# Designing a minibinder against archaeal ribosomal protein eL20

The binder covers a patch of eL20, an archaeal large ribosomal subunit protein, made of one face of a helix, the neighbouring strands and an arginine-bearing loop. Every structure and binding effect described here is computed rather than measured.

Target sequence: MKAFRAHGSYRAGKKDQPFSVDLVATDEEDAMERLLSTFGSRHRVTRRFILVDGIAEIEPGSSSAPAVQAHFGTSGAPSSALKAEEE

Starting binder, 90 residues: PNFTDGNPGAERAFIAYLRYIIRESESDEELLEVASMMRRRLQALSPEERRKNKEGLERMLRRFRARADLRKEEDRKVIAILEYLIEGLN

The predicted pose of the binder on its target:
Amino acid sequence: MKAFRAHGSYRAGKKDQPFSVDLVATDEEDAMERLLSTFGSRHRVTRRFILVDGIAEIEPGSSSAPAVQAHFGTSGAPSSALKAEEE
Amino acid sequence: PNFTDGNPGAERAFIAYLRYIIRESESDEELLEVASMMRRRLQALSPEERRKNKEGLERMLRRFRARADLRKEEDRKVIAILEYLIEGLN
Repeated sequence: MKAFRAHGSYRAGKKDQPFSVDLVATDEEDAMERLLSTFGSRHRVTRRFILVDGIAEIEPGSSSAPAVQAHFGTSGAPSSALKAEEE
Repeated sequence: PNFTDGNPGAERAFIAYLRYIIRESESDEELLEVASMMRRRLQALSPEERRKNKEGLERMLRRFRARADLRKEEDRKVIAILEYLIEGLN
């Protein structure tokens, strides 16, 4: 499993809303399918106007998304907390 | 991140996205509206980036045609969208 960041926009009423979503997935295709499933479950009317500009692999530690942090154990990961003991 | 950079995973991701918008669109007019938004974003790129993206889309289209089932409306629409994007980058 890897971490990915997807960027794009979606139409909300008369306005385009930017999005940036961090995902745990095996590859880019899996990440795209997971991203689209998220919109399908939350925003039925608006999902057909989703523009995805890109999906790229990211370092898990650069993500503040709860799902990414939980999967990889990041954001104050044990190593960071334990390093204070070693100094 | 660029779906057209030759990464097979990224190409499959873009095809999956195209299938999604085809399935979610209520009409050809809605589908064309989304496709035109994608085309405009590509046209805003530098000349070098437009050329790279055109080449990548052409490669993607050739690969998709090799496996497409032209009896399926969805596959015909994927091809039509790719052709529409490529035409905009001439």

The target's helix presents E28, E29, M32 and L36, its loop R47 to F49, and its strands S9 and I50 to I55. The binder meets them with its N-terminal loop and first two helices. Each variant is built on, and compared with, the reference, meaning the best design so far. Mutations always refer to the binder.

## The N-terminal loop and helix 1

What does A13M do in helix 1? It is predicted to be strongly deleterious. Alanine sits against target E28 and M32, whereas the methionine variant cannot be placed reliably on the target. A long side chain probably lacks room here.

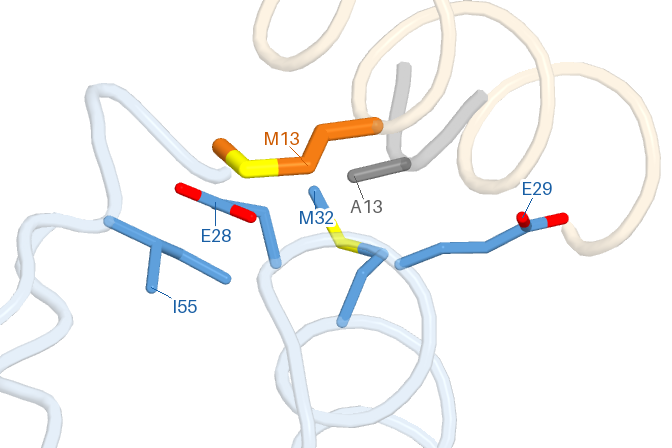
A13M near target E28, E29, M32 and I55, with the old side chain gray, the new one orange and target residues blue. The close-ups each come from a single predicted structure, whose polar contacts are dashed; some don't hold up in repeat predictions, and the text doesn't count them.

How do F3E in the N-terminal loop and E33F in helix 2 fare together? The pair comes out behind in the prediction. Binder F3 lies across target M32 and V52 to I55, but glutamate finds no lasting contact. Phenylalanine at 33 turns a faint touch on target F49 into packing. Losing the ring at 3 is a plausible cause, though the mutations are not separated.

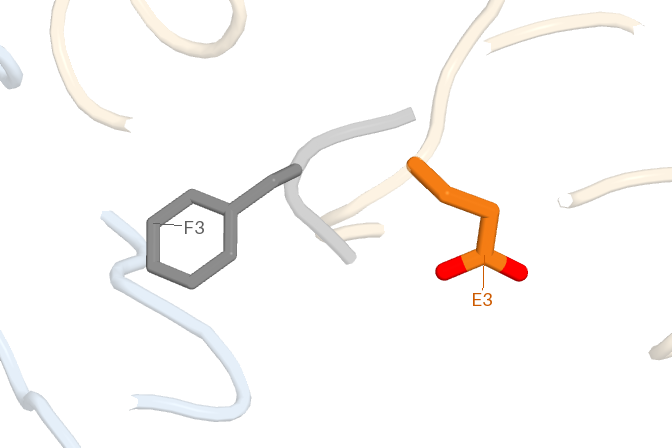
F3E, with the old binder laid onto the new pose and no target residue close enough to draw.

What about N2S in the loop with Y20W in helix 1? This variant is predicted to be beneficial and becomes the reference. Serine brushes target D53, where asparagine had no stable partner. Tyrosine touched target L36 and R47, while tryptophan rests on L36 in this model. Binder Y17 also gains contact with target L51 and a hydrogen bond to the V52 backbone. Either mutation could be responsible.

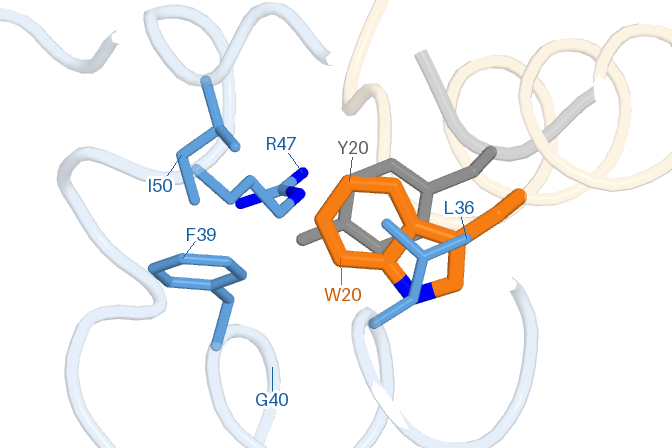
Y20W among target L36, F39, G40, R47 and I50.

## Around the target's loop and strands

Does E33M in helix 2 make a difference? It is predicted to be neutral, so the reference stands. Methionine settles against target F49, which glutamate only grazes, but the closer nonpolar contact brings no evident gain.

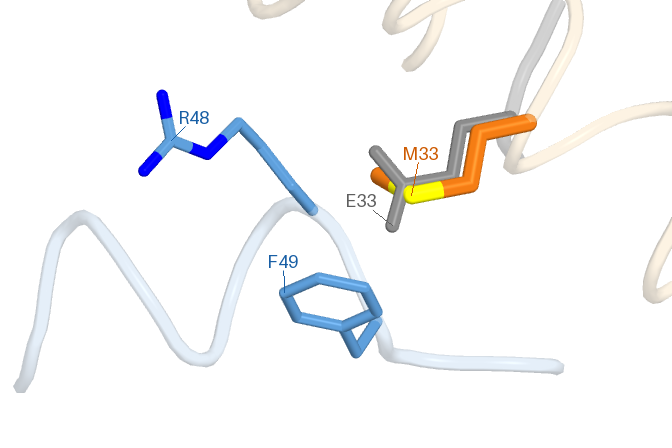
E33M beside target R48 and F49.

What happens with P1S at the binder's tip? It comes out ahead in the prediction and is carried forward. Proline contacted target A56 and made a backbone hydrogen bond to H7. Serine instead hydrogen-bonds to the target's D53 backbone, and binder S2 gains a bond to the I55 backbone. A more flexible, polar tip may fit this strand better.

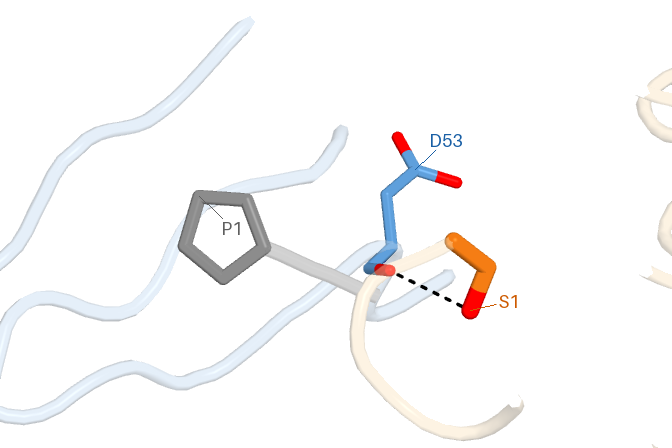
P1S near target D53, with the old binder laid onto the new pose.

Where does W20S leave the design? It falls behind in the prediction. In the current reference, tryptophan lies against target L36 and R47, while serine offers only a hydrogen bond to R47. Binder E24 gains bonds to the backbone of the target's loop, but these apparently cannot replace the ring's broad contact.

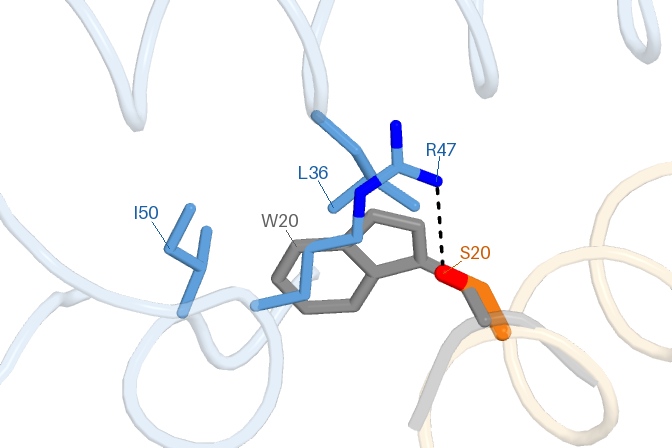
W20S with target L36, R47 and I50.

What is the effect of E33A? The prediction is essentially unchanged, and the mutation is not kept. Glutamate and alanine both touch target F49, suggesting that this reference asks little of the side chain.

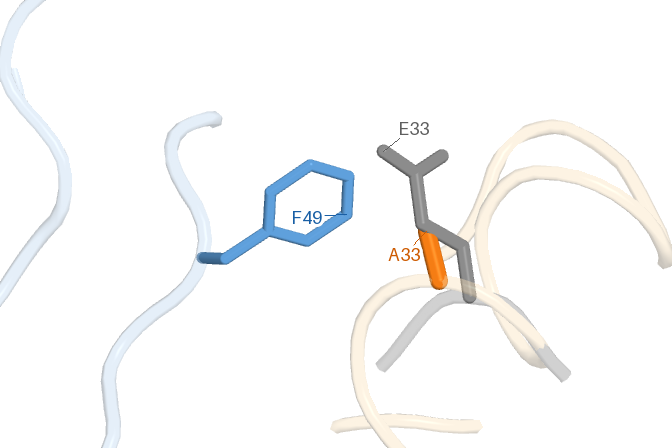
E33A next to target F49.

How does Y17Q, in helix 1, compare? It is predicted to be beneficial, giving a new reference. Tyrosine touched target M32, L36, L51 and V52 and hydrogen-bonded to the I50 and V52 backbones. Glutamine keeps M32, V52 and the V52 bond. Meanwhile binder W20 gains target G40 and a bond to the R47 backbone, and binder E24 reaches R48. The slimmer side chain may let helix 1 settle against the target's loop.

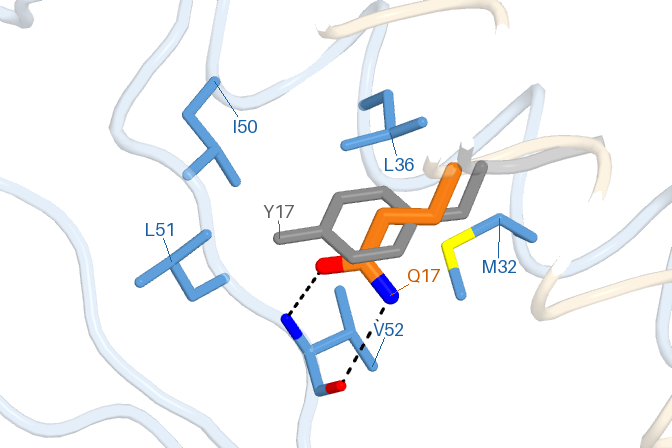
Y17Q among target M32, L36, I50, L51 and V52.

## Where the binder's helices meet the arginine loop

What follows from W20Y, which restores the starting residue? The variant comes out far behind in the prediction. Tryptophan now spans target L36, S37, G40 and R47 and bonds to the R47 backbone, whereas tyrosine keeps only L36. Binder E24 also trades its salt bridge with target R47 for one with R44. With Q17 present, at least, the larger ring seems important.

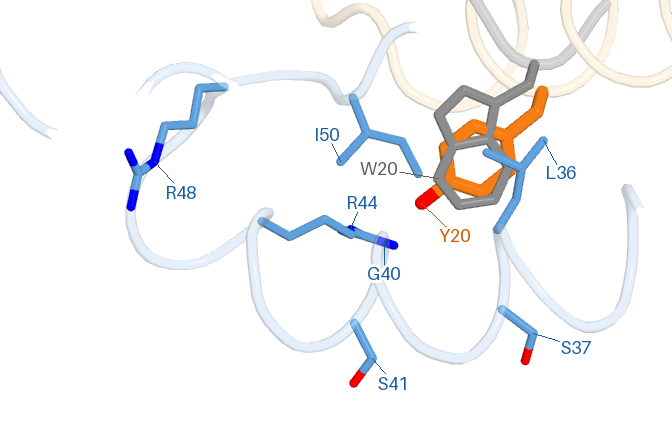
W20Y near target L36, S37, G40, R44 and I50.

And W20Q? This mutation is predicted to be strongly deleterious. Glutamine touches target R47 but leaves the target's helix, and binder E24 loses its salt bridge to R47. Like serine and tyrosine, it apparently cannot span helix and loop as tryptophan does.

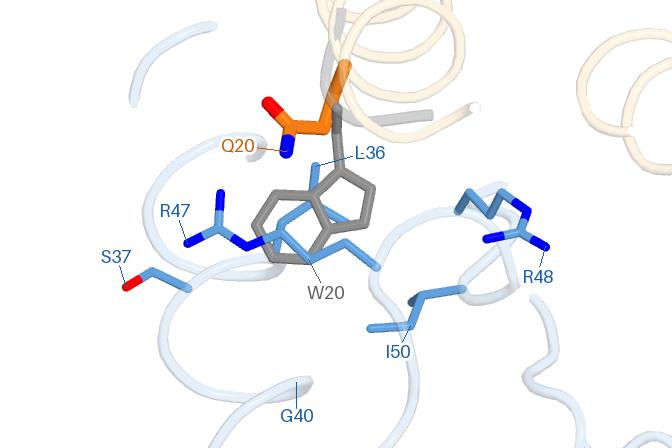
W20Q near target L36, S37, G40, R47 and R48.

How does V34I, in helix 2, turn out? The prediction puts it far behind. Valine touches target R48 and F49, isoleucine only F49, and binder W20 and E24 both lose packing against R47. One extra methylene may be enough to displace the target's loop.

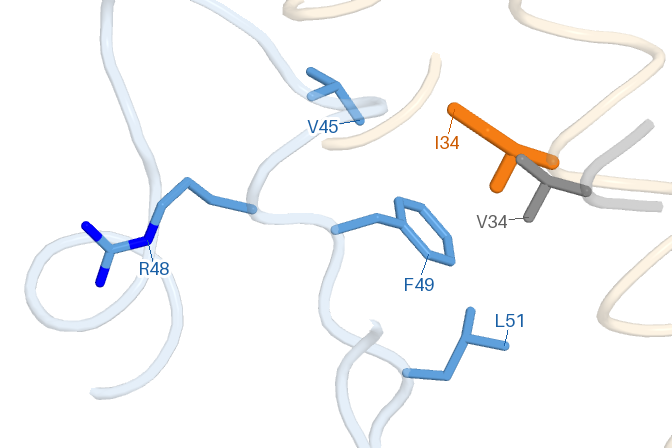
V34I with target V45, R48, F49 and L51.

## The target's helix and strand edge

What do F3I and A13E do together? They are predicted to be strongly deleterious. Binder F3 and A13 both rest on target M32 in the reference, and the variant has no trustworthy docked position. Isoleucine offers less surface than phenylalanine, and glutamate would bring bulk and like charge beside target E28. Neither can be blamed alone.

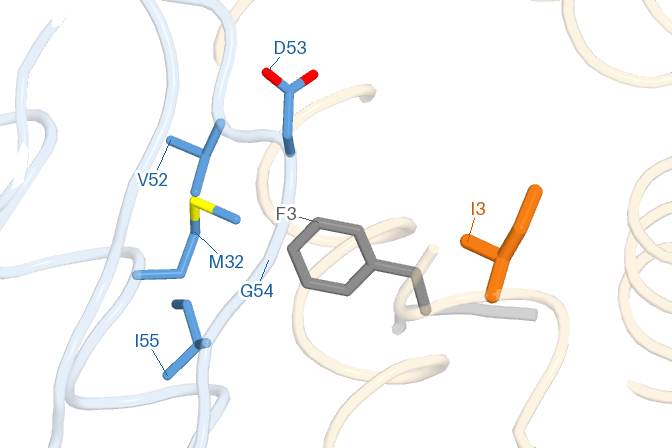
F3I near target M32 and V52 to I55, with the variant laid onto the earlier design's pose.

## Charges around the target's loop

What comes of E24S in helix 1? It lands far behind in the prediction. Glutamate lies along target R47 and R48 and forms a salt bridge with R47. Short, uncharged serine holds no contact, and binder W20 loses its backbone bond to R47. Both reach and charge probably matter.

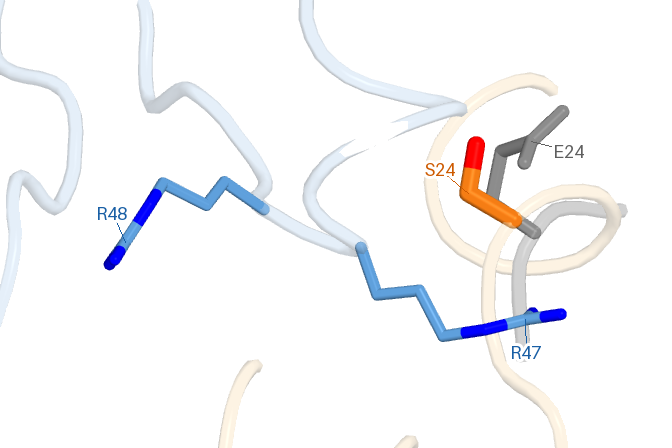
E24S beside target R47 and R48.

How does E30W behave in helix 2? A large deleterious effect is predicted. Glutamate pairs with target R48, while tryptophan lies against F49 instead, and binder W20 and E24 lose packing against R47. Aromatic contact seems a poor exchange for a charge pair here.

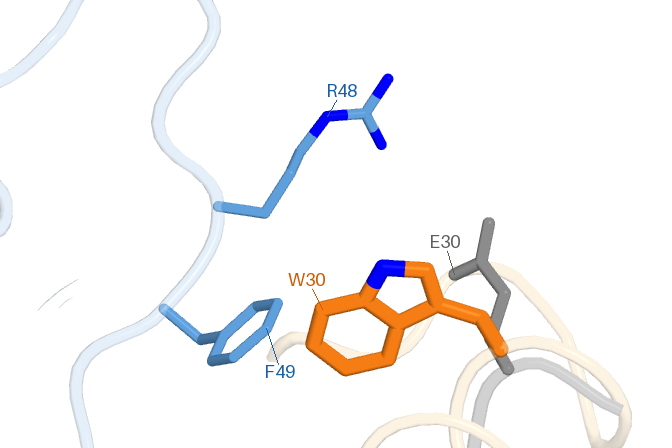
E30W beside target R48 and F49.

What does I21K change in helix 1? The variant comes out behind in the prediction. Isoleucine only skims target R48 and L51, while lysine contacts R48 and bonds to the R47 and I50 backbones. However, binder W20 loses target G40 and its R47 bond, and binder E30 loses packing against R48. The new bonds seem to come at the neighbours' expense, and a positive charge may suit these arginines poorly.

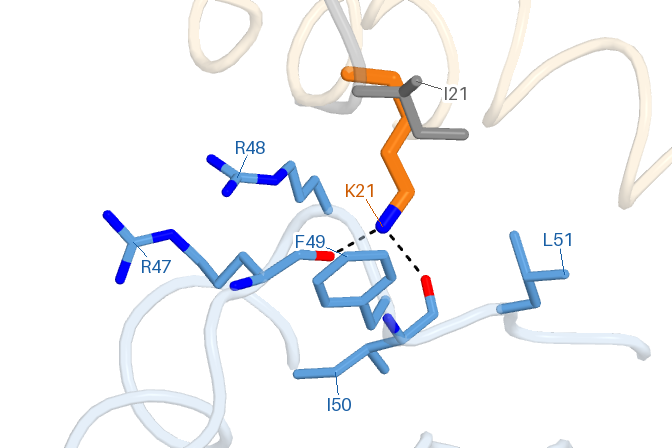
I21K along target R47 to L51.

## Polar contacts around the rim

Does R12K in helix 1 shift anything? It is predicted to be neutral and is not adopted. Lysine stays against target E29 without arginine's salt bridge, so that particular bond appears dispensable.

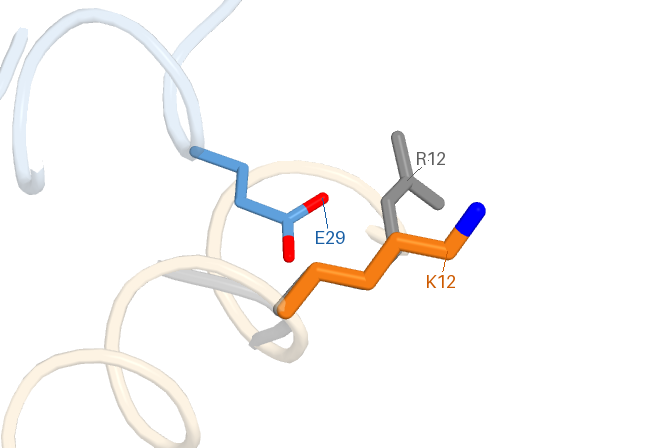
R12K facing target E29.

What about S2P, in the N-terminal loop? It is predicted to be deleterious. Serine hydrogen-bonds to the target's I55 backbone, whereas proline merely brushes D53 and G54. Proline has neither a hydroxyl nor a backbone NH to donate, which likely explains the loss.

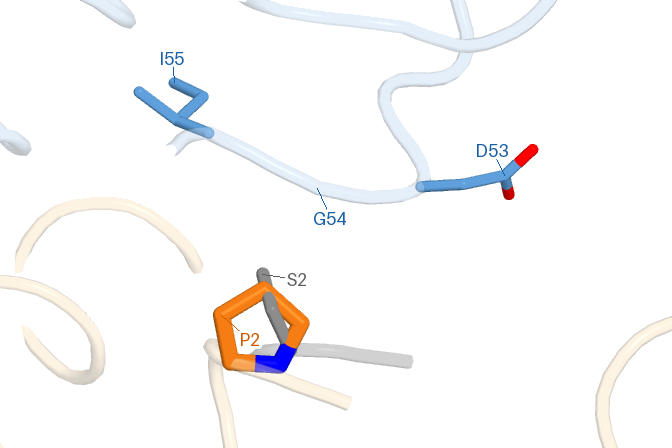
S2P near target D53, G54 and I55.

How does R41F fare in helix 2? It comes out far behind in the prediction. Arginine bonds to target S9, lies over L51 and forms a salt bridge with D53. Phenylalanine can supply neither polar interaction, and the variant's placement becomes uncertain.

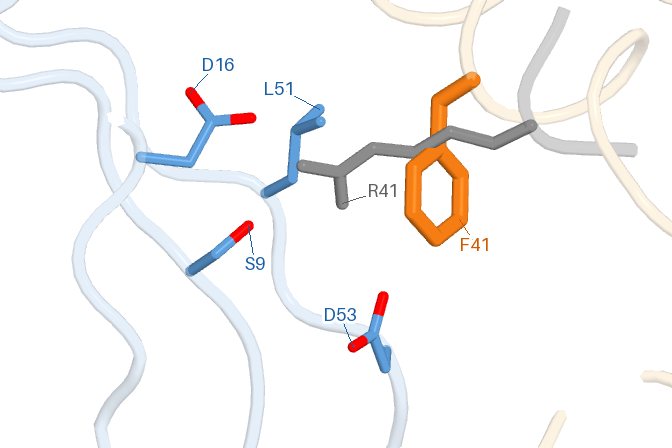
R41F among target S9, D16, L51 and D53.

What does E33M do in the present reference? This time it is predicted to be strongly deleterious. Binder E33 now forms a salt bridge with target R48 as well as touching F49. Methionine keeps neither, and binder W20 loses target G40 and its R47 bond. The earlier neutral substitutions had no such bridge to break, which suggests that a residue's value depends on its surroundings.

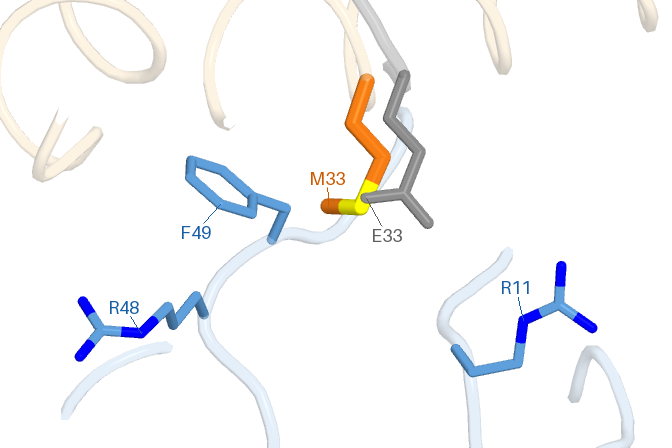
E33M near target R11, R48 and F49.

## The resulting complex

The best design carries P1S, N2S, Y17Q and Y20W. It comes out far ahead of the start in the prediction, with a confidently modelled interface.

Final binder: SSFTDGNPGAERAFIAQLRWIIRESESDEELLEVASMMRRRLQALSPEERRKNKEGLERMLRRFRARADLRKEEDRKVIAILEYLIEGLN

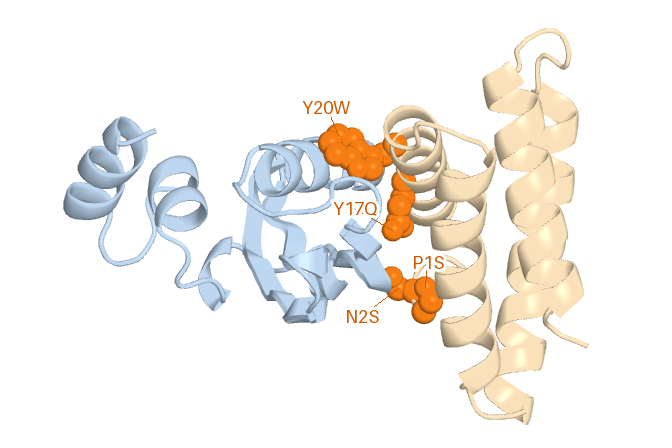
The whole final complex, with the target pale blue, the binder pale orange and side chains that differ from the start as orange spheres.

## What this target wants from a binder

The predictions favor tryptophan at binder position 20, spanning the target's helix and R47, with glutamine rather than tyrosine at 17 to bond to the V52 backbone. Target R47 and R48 call for acidic partners: glutamates at binder 24, 30 and, in the final arrangement, 33. Along the target's strands, the models favor serines at binder 1 and 2 for backbone hydrogen bonds, and arginine at 41 for target S9 and D53. Phenylalanine at binder 3 looks worth keeping, although it changes only alongside other mutations. Position 12 accepts arginine or lysine.

The predictions argue against enlarging binder A13 or V34, placing proline at 1 or 2, putting lysine at 21, and swapping the charge pairs at the target's arginines or D53 for hydrophobic bulk. New contacts are not enough if they unseat binder W20 and its acidic neighbours.